# Designing a minibinder for a bacterial DUF6922 domain-containing protein

Target sequence: MAGSSYHGIAMTEQIESKVRNDMKLPEFLFPLFWEYYPETIDIVKHAGPIMDRIMERGSWASMLWLRRTYSKDQLVSFLEKRGNRILPSRELNYWALISGIPPEKRQKWLEKARGRHHVWRGRHSH

Starting binder: SLEKLVDEAVKLYQSYDPKSKEDRKKLLKILKKAKVVLKNYMGNMAKDFLKALKKDPKAGKDVMKKFKEMVEVLEEIYEKEEKARKAAQ

Structure prediction before any mutation:
């Protein structure tokens, strides 16, 4: 250990390369992003895909992280631009409610989400 | 009602005794009610709680952590739905 004159901060050990970039995805989320290289995920740049995956598939811990990481406006923006078209109805109901989407708009989104599960009925004419 | 369910859940969490069969019965009763509420919001949370309880039938630390998280979700759903209901009046 060189540098006893190092800062004079006797309480701190050598700082290793474990210092994280604040823009990196936390390690506990890595399994949720199994088809990517999670270490290359940028929380700011990839906010859309992150919200998509966590809102649809996330565990409770990942959902809490999402809500602490992105603003209410970012959550609303995702829901308006993409989430209302792709999320299953239960997940959409929760995230729209939590994000403060007006009740009338939320119900319209939920009606469309339930209808998405009736994609093809098989062609039957009569 | 959801308010009553939340009140029951909070009280149980605060007083839970892992050695009490009566507290275990209350926990299961609350879980059954919570499954009904959560079916339209987060259906997997009640299933995750049930799975954790099967692994630790005496409802140790891991089960009680999940129970607390479920109570927090129920509280937030109640608050947000009440706010939405009043806004629609």
């Amino acid at each position: 250990m060189a540098g006893s004159s190092y800062h004079g901060i006797a309480m701190t050990e050598q700082i290793e390369s474990k210092v994280r970039n604040d823009m990196k995805l936390p390690e506990f989320l890595f399994p949720l992003f199994w088809e990517y290289y999670p270490e290359t995920i940028d929380i700011v740049k990839h906010a859309g895909p992150i919200m998509d995956r966590i809102m649809e598939r996330g565990s409770w811990a990942s959902m809490l992280w999402l809500r602490r990481t992105y603003s209410k406006d970012q959550l609303v923006s995702f829901l308006e631009k993409r989430g209302n078209r792709i999320l299953p109805s239960r997940e959409l109901n929760y995230w729209a409610l939590i994000s403060g989407i007006p009740p009338e708009k939320r119900q319209k989104w939920l009606e469309k989400a339930r209808g998405r599960h009736h994609v093809w009925r098989g062609r039957h004419s009569h | 009602s959801l308010e009553k369910l939340v009140d029951e859940a909070v009280k149980l969490y605060q007083s839970y005794d892992p050695k009490s069969k009566e507290d275990r019965k209350k926990l299961l009763k609350i879980l059954k009610k919570a499954k009904v509420v959560l079916k339209n919001y987060m259906g997997n949370m009640a299933k995750d709680f049930l799975k954790a309880l099967k692994k630790d039938p005496k409802a140790g630390k891991d089960v009680m952590k999940k129970f607390k998280e479920m109570v927090e979700v129920l509280e937030e759903i109640y608050e947000k739905e009440e706010k939405a209901r009043k806004a629609a009046q």

Every structure and every effect on binding described here is a computed prediction, not a measurement.

## The binder's helix 4

Q: Can you tell me whether E69K+E81V improves or worsens binding to the target?

A: It is predicted to worsen it. In the starting binder, our working design, E69 rests against target W60, while E81 touches target L97 and forms a salt bridge with R106. Lysine reverses one charge, valine removes the other, and the candidate has no reliable placement on the target. Either substitution could be responsible.

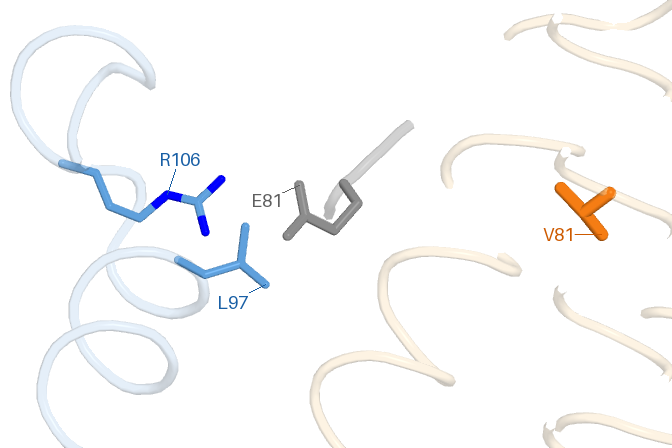
E81V beside target L97 and R106, with the old side chain gray, the new one orange and target residues blue. Only one of the repeated predictions is pictured each time, with dashes for its possible hydrogen bonds; the text goes by what most predictions agree on, which may be fewer bonds.

Q: Verdict on A88L?

A: Detrimental, in the prediction. Binder A88, near the C-terminus, has no lasting contact to lose, yet with leucine the binding arrangement becomes uncertain. The contacts do not explain why.

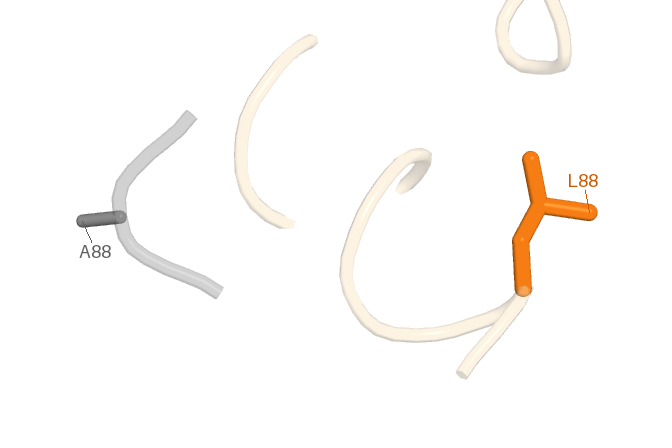
A88L, with no target residue near enough to draw.

Q: What would you expect if V73K were applied to the binder?

A: Expect much weaker binding. Binder V73 lies against the large aromatic ring of target W60, a natural partner for a compact hydrophobic side chain. Lysine is long and charged, probably a poor fit for this greasy patch, and no dependable complex emerges.

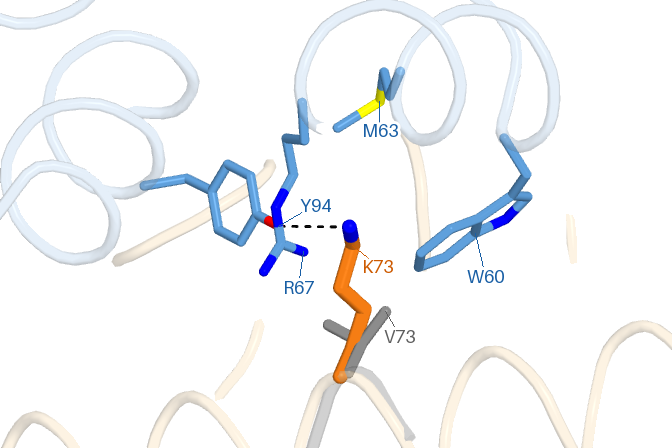
V73K with target W60, M63, R67 and Y94.

Q: Real talk, is E76Q bad news for binding?

A: Yes, predicted binding suffers. Binder E76 makes a salt bridge with target R67 and leans on I98. Glutamine keeps nearly the same shape without the charge, and the binder no longer docks convincingly, which suggests that the charge matters.

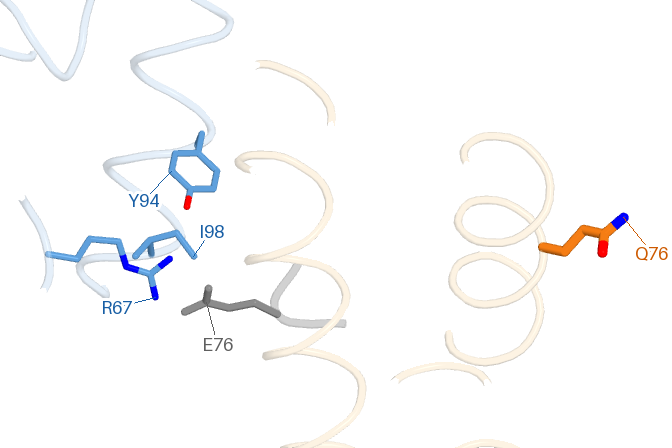
E76Q with target R67, Y94 and I98.

Q: Can you tell me whether E76V helps or hurts?

A: It is predicted to hurt. Valine might suit the hydrophobic target I98, but it cannot pair with R67 as glutamate does. The placement is again uncertain, so both uncharged replacements point to the salt bridge.

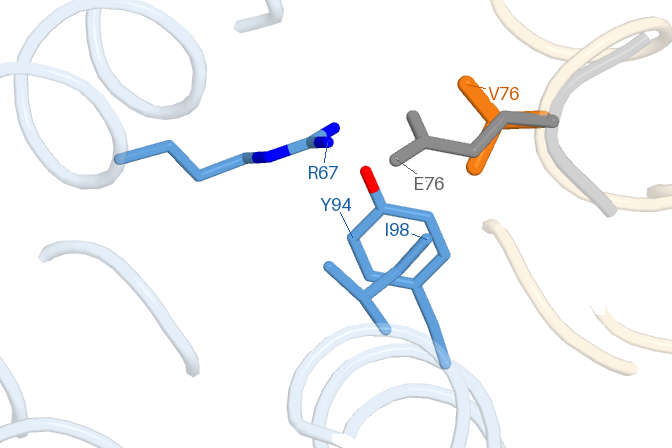
E76V with target R67, Y94 and I98.

Q: Verdict on V73D?

A: Strongly detrimental, as modelled. Aspartate puts a negative charge where valine meets target W60, and the binder finds no settled position. Since either sign of charge fares badly, the likely need here is a nonpolar surface.

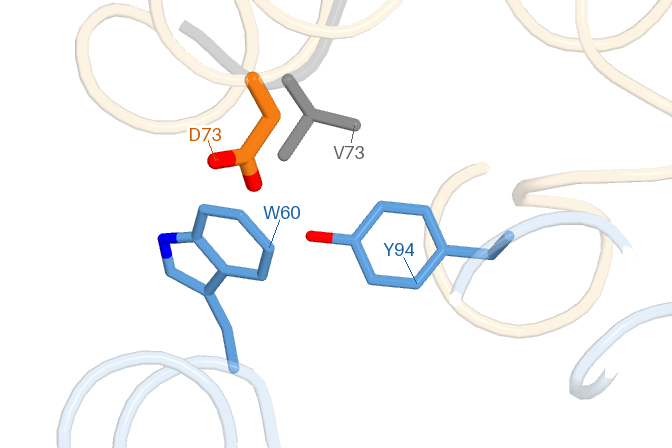
V73D with target W60 and Y94.

Q: What would you expect from E69K alone?

A: Expect much weaker binding. The glutamate's contact with target W60 gives way to an uncertain complex, so this substitution is harmful without E81V. A positive charge may be unwelcome on a target helix that also carries R67. The starting binder remains the working design.

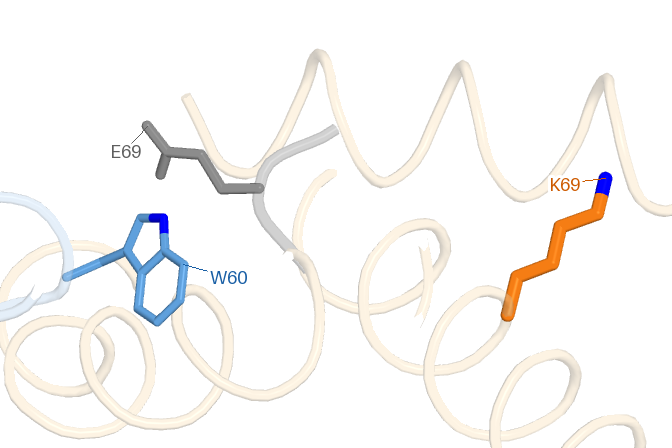
E69K beside target W60.

## Where the binder's helices 2 and 3 meet

Q: Real talk, is K39E bad news for binding?

A: No, good news: predicted binding rises sharply, and this candidate becomes the working design. Binder K39, in helix 2, has a backbone hydrogen bond with target R90, whereas E39 only grazes that arginine.

The gains appear elsewhere. Binder L38 settles against target W60, M45 forms a backbone-to-backbone hydrogen bond with W60, and N44 gains a backbone hydrogen bond with target E91. Meanwhile binder N40 and Y41 let go of target N93, and Y41 also leaves L97. Removing a positive charge near R90 may let this segment sit more comfortably, though no new salt bridge accounts for the gain.

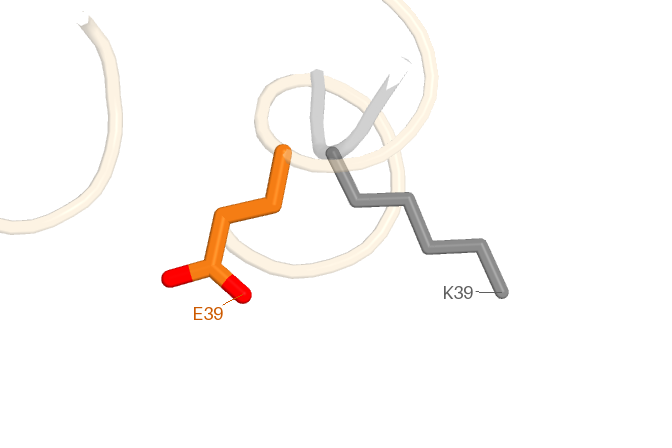
K39E, with no target residue close enough to show.

Q: Can you tell me whether N40D improves or worsens binding?

A: It worsens predicted binding greatly. Asparagine and aspartate both merely brush target R90. Binder M70 gains contact with target W60, but binder N44 loses its bond to E91 and M45 comes away from W95. The second acid, right beside binder E39, may unsettle the segment, although the contacts leave the size of the loss unexplained.

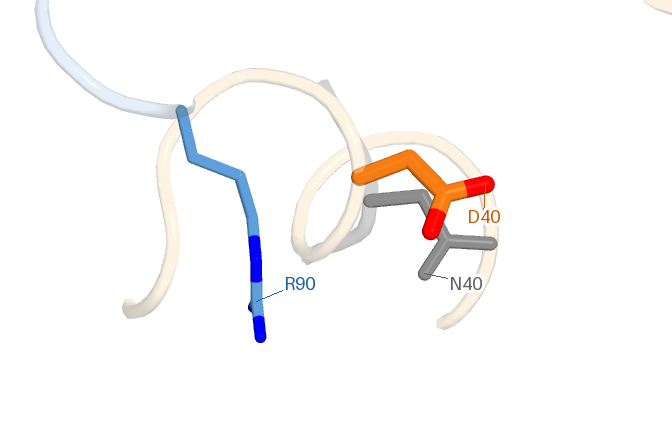
N40D beside target R90.

Q: Verdict on D23N+N40D?

A: Strongly detrimental, by prediction. Binder position 23, in helix 2, makes no stable target contact as either residue. The binder docks differently, with D40 leaving the neighborhood of target R90 to touch L64, form a backbone hydrogen bond with R67 and make a salt bridge with R68. Attractive local contacts do not guarantee a better interface overall.

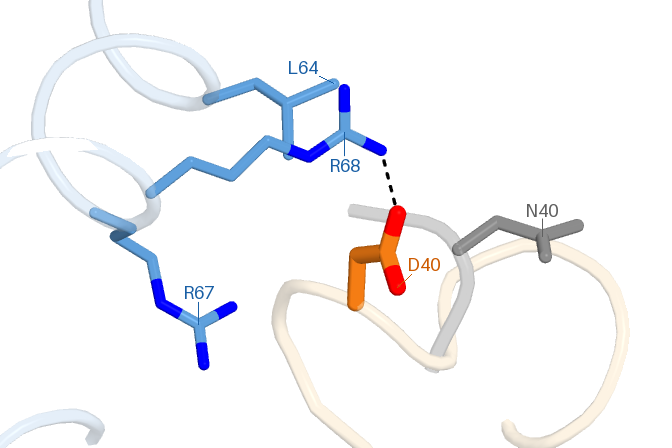
N40D with target L64, R67 and R68.

Q: What would you expect if A46P were applied?

A: Expect far weaker binding. Binder A46, in helix 3, only skims target W60, but it follows M45, whose backbone bonds to that tryptophan. Proline restricts the backbone and lacks an amide hydrogen, so it plausibly disrupts this close approach. No trustworthy arrangement remains.

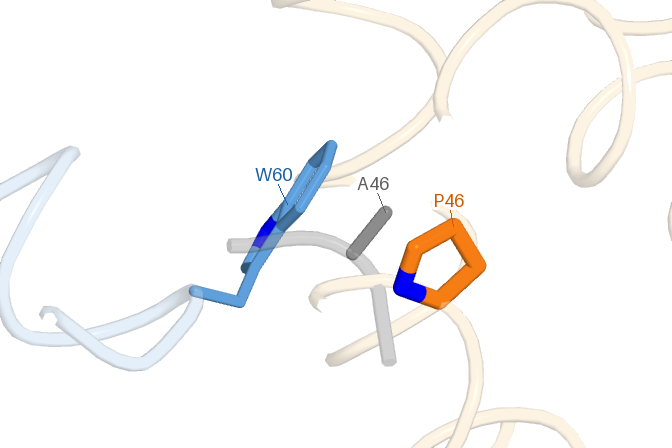
A46P beside target W60.

## The binder's helix 3 and C-terminal tip

Q: Real talk, is P57V+A88L bad news for binding?

A: No, predicted binding rises substantially, and both substitutions join K39E in the working design. Binder position 57, in helix 3, has no persistent target contact before or after. L88, however, reaches target P103 and E104, which alanine does not. Binder M45 also gains contact with target S59, and A46 with W60. In exchange, M45 leaves target Y94, and hydrogen bonds disappear between binder N44 and target E91 and between binder D48 and the W60 backbone.

Leucine plausibly extends the packed surface, while replacing proline may ease the helix. Neither earns the credit alone, since both arrive together. A88L fares worse in the starting binder, so its effect appears to depend on context.

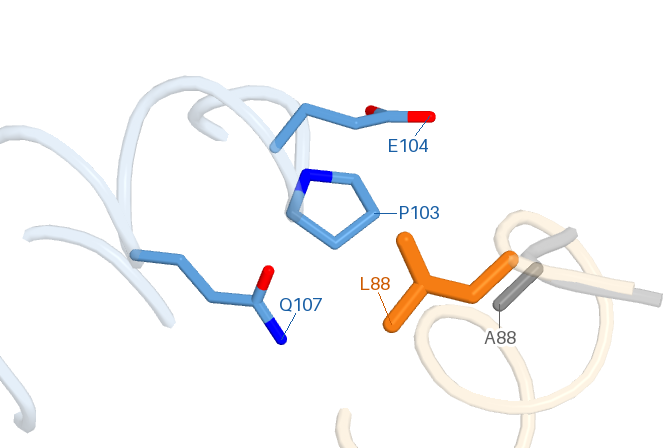
A88L with target P103, E104 and Q107.

## Around target W60, R67 and I98

Q: Can you tell me whether E69Q+K80R improves or worsens binding?

A: Neither; the prediction looks neutral, and the working design stays. Binder Q69 keeps the glutamate's hydrogen bond to target W60 and its packing against W60 and L64. A negative charge therefore seems dispensable here, despite the earlier trouble with lysine. Binder R80, also in helix 4, keeps the lysine's contacts and adds packing against target I98.

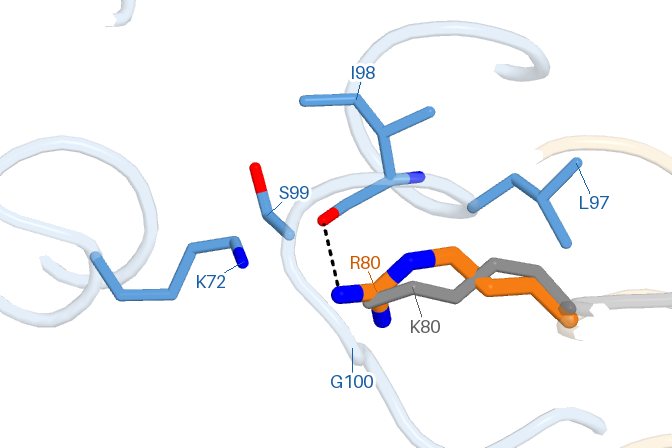
K80R with target K72, L97, I98, S99 and G100.

Q: Verdict on K80R alone?

A: Neutral, as computed, so it is not kept. Both side chains lie along target L97, hydrogen-bond to the I98 backbone and hold a positive charge near target K72. Arginine's extra contact with I98 brings no clear benefit.

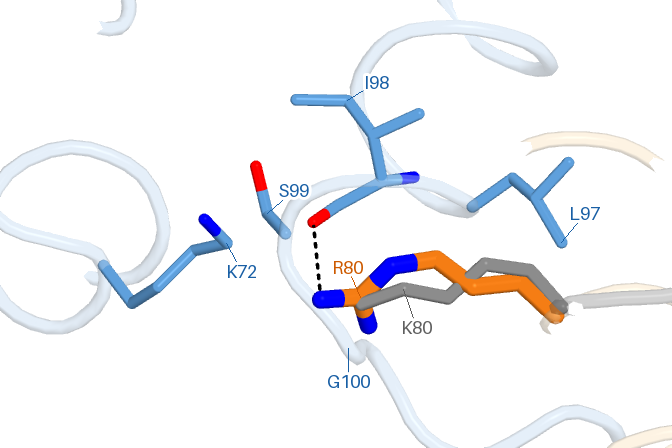
K80R near target K72, L97, I98, S99 and G100.

Q: What would you expect from M70F?

A: Expect roughly unchanged binding, leaving the working design as it is. Methionine and phenylalanine at this helix 4 position both make only glancing contact with target W60. Binder E39 gains a salt bridge with target R90, while binder Y41 and N44 gain backbone hydrogen bonds with N93 and E91. Packing is lost between binder L38, M42 and M45 and target W60, M63 and S59, respectively. The changes seem to cancel.

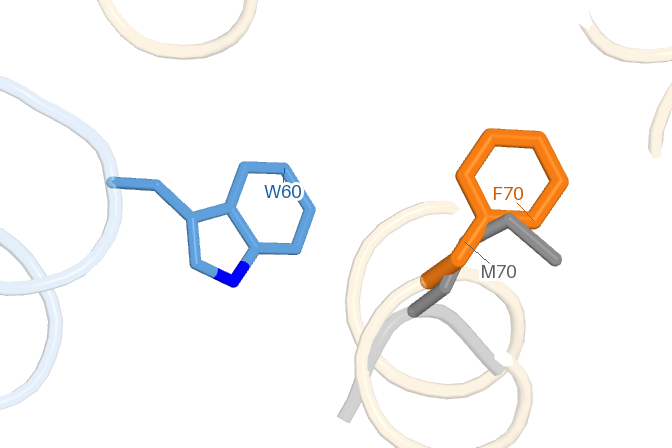
M70F beside target W60.

Q: Real talk, is L38V bad news for binding?

A: No, the prediction is neutral news, and leucine stays. The shorter valine in helix 2 hardly reaches target W60, and binder I77 loses contact with target Y94. The other residues surrounding W60 may be enough to hold it.

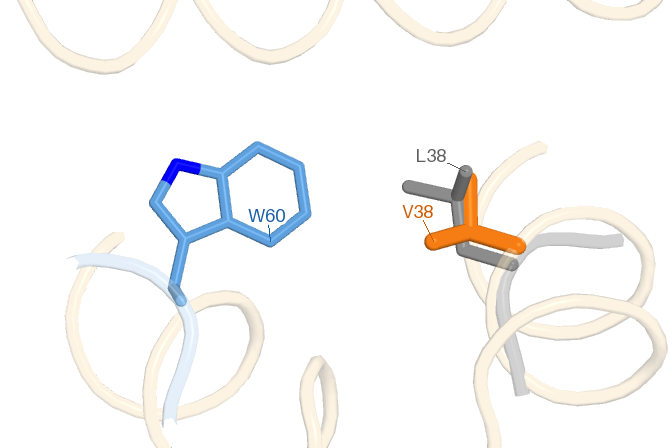
L38V beside target W60.

Q: Can you tell me whether E76D improves or worsens binding?

A: Neither; predicted binding is about the same, and glutamate stays. Aspartate keeps the salt bridge with target R67 but gives up packing against I98. Binder Y41 gains contact with target Y94, while M45 loses its backbone bond with W60. Alongside E76Q and E76V, both tried in the starting binder, this suggests that charge matters more than length.

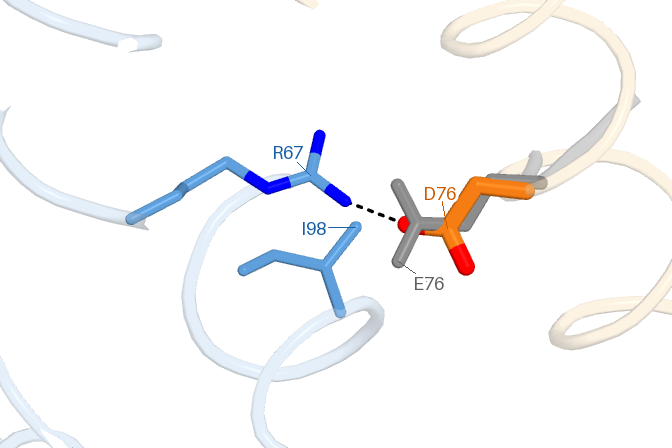
E76D with target R67 and I98.

## The whole interface

The best design overall carries K39E+P57V+A88L. It has a confidently modelled interface and is predicted to bind far better than the starting binder.

Final binder: SLEKLVDEAVKLYQSYDPKSKEDRKKLLKILKKAKVVLENYMGNMAKDFLKALKKDVKAGKDVMKKFKEMVEVLEEIYEKEEKARKALQ

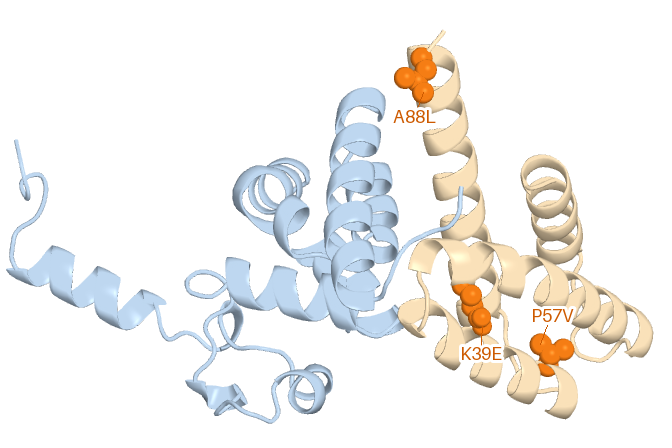
The final complex, with the target pale blue, the binder pale orange and side chains that differ from the start as orange spheres.

The predictions favor a largely nonpolar pocket around target W60, built from binder L38, M42, M45, A46, F49 and V73, with M45 also bonding through its backbone. Valine is tolerated at 38. At the pocket's edge, position 69 suits a hydrogen-bonding glutamate or glutamine.

Along helix 4, they favor an acid at 76 to pair with target R67, and accept lysine or arginine at 80 against L97 and the I98 backbone. Binder I77 covers target Y94, and E81 pairs with R106, though neither is tested alone. At the tip, leucine at 88 packs against target P103 and E104, and is favored in the company of V57 and E39. Near target R90, glutamate is preferred to lysine at binder position 39, with asparagine at 40.

The predictions disfavor a charge of either sign at binder position 73, lysine at 69, an uncharged residue at 76, aspartate at 40 and proline at 46.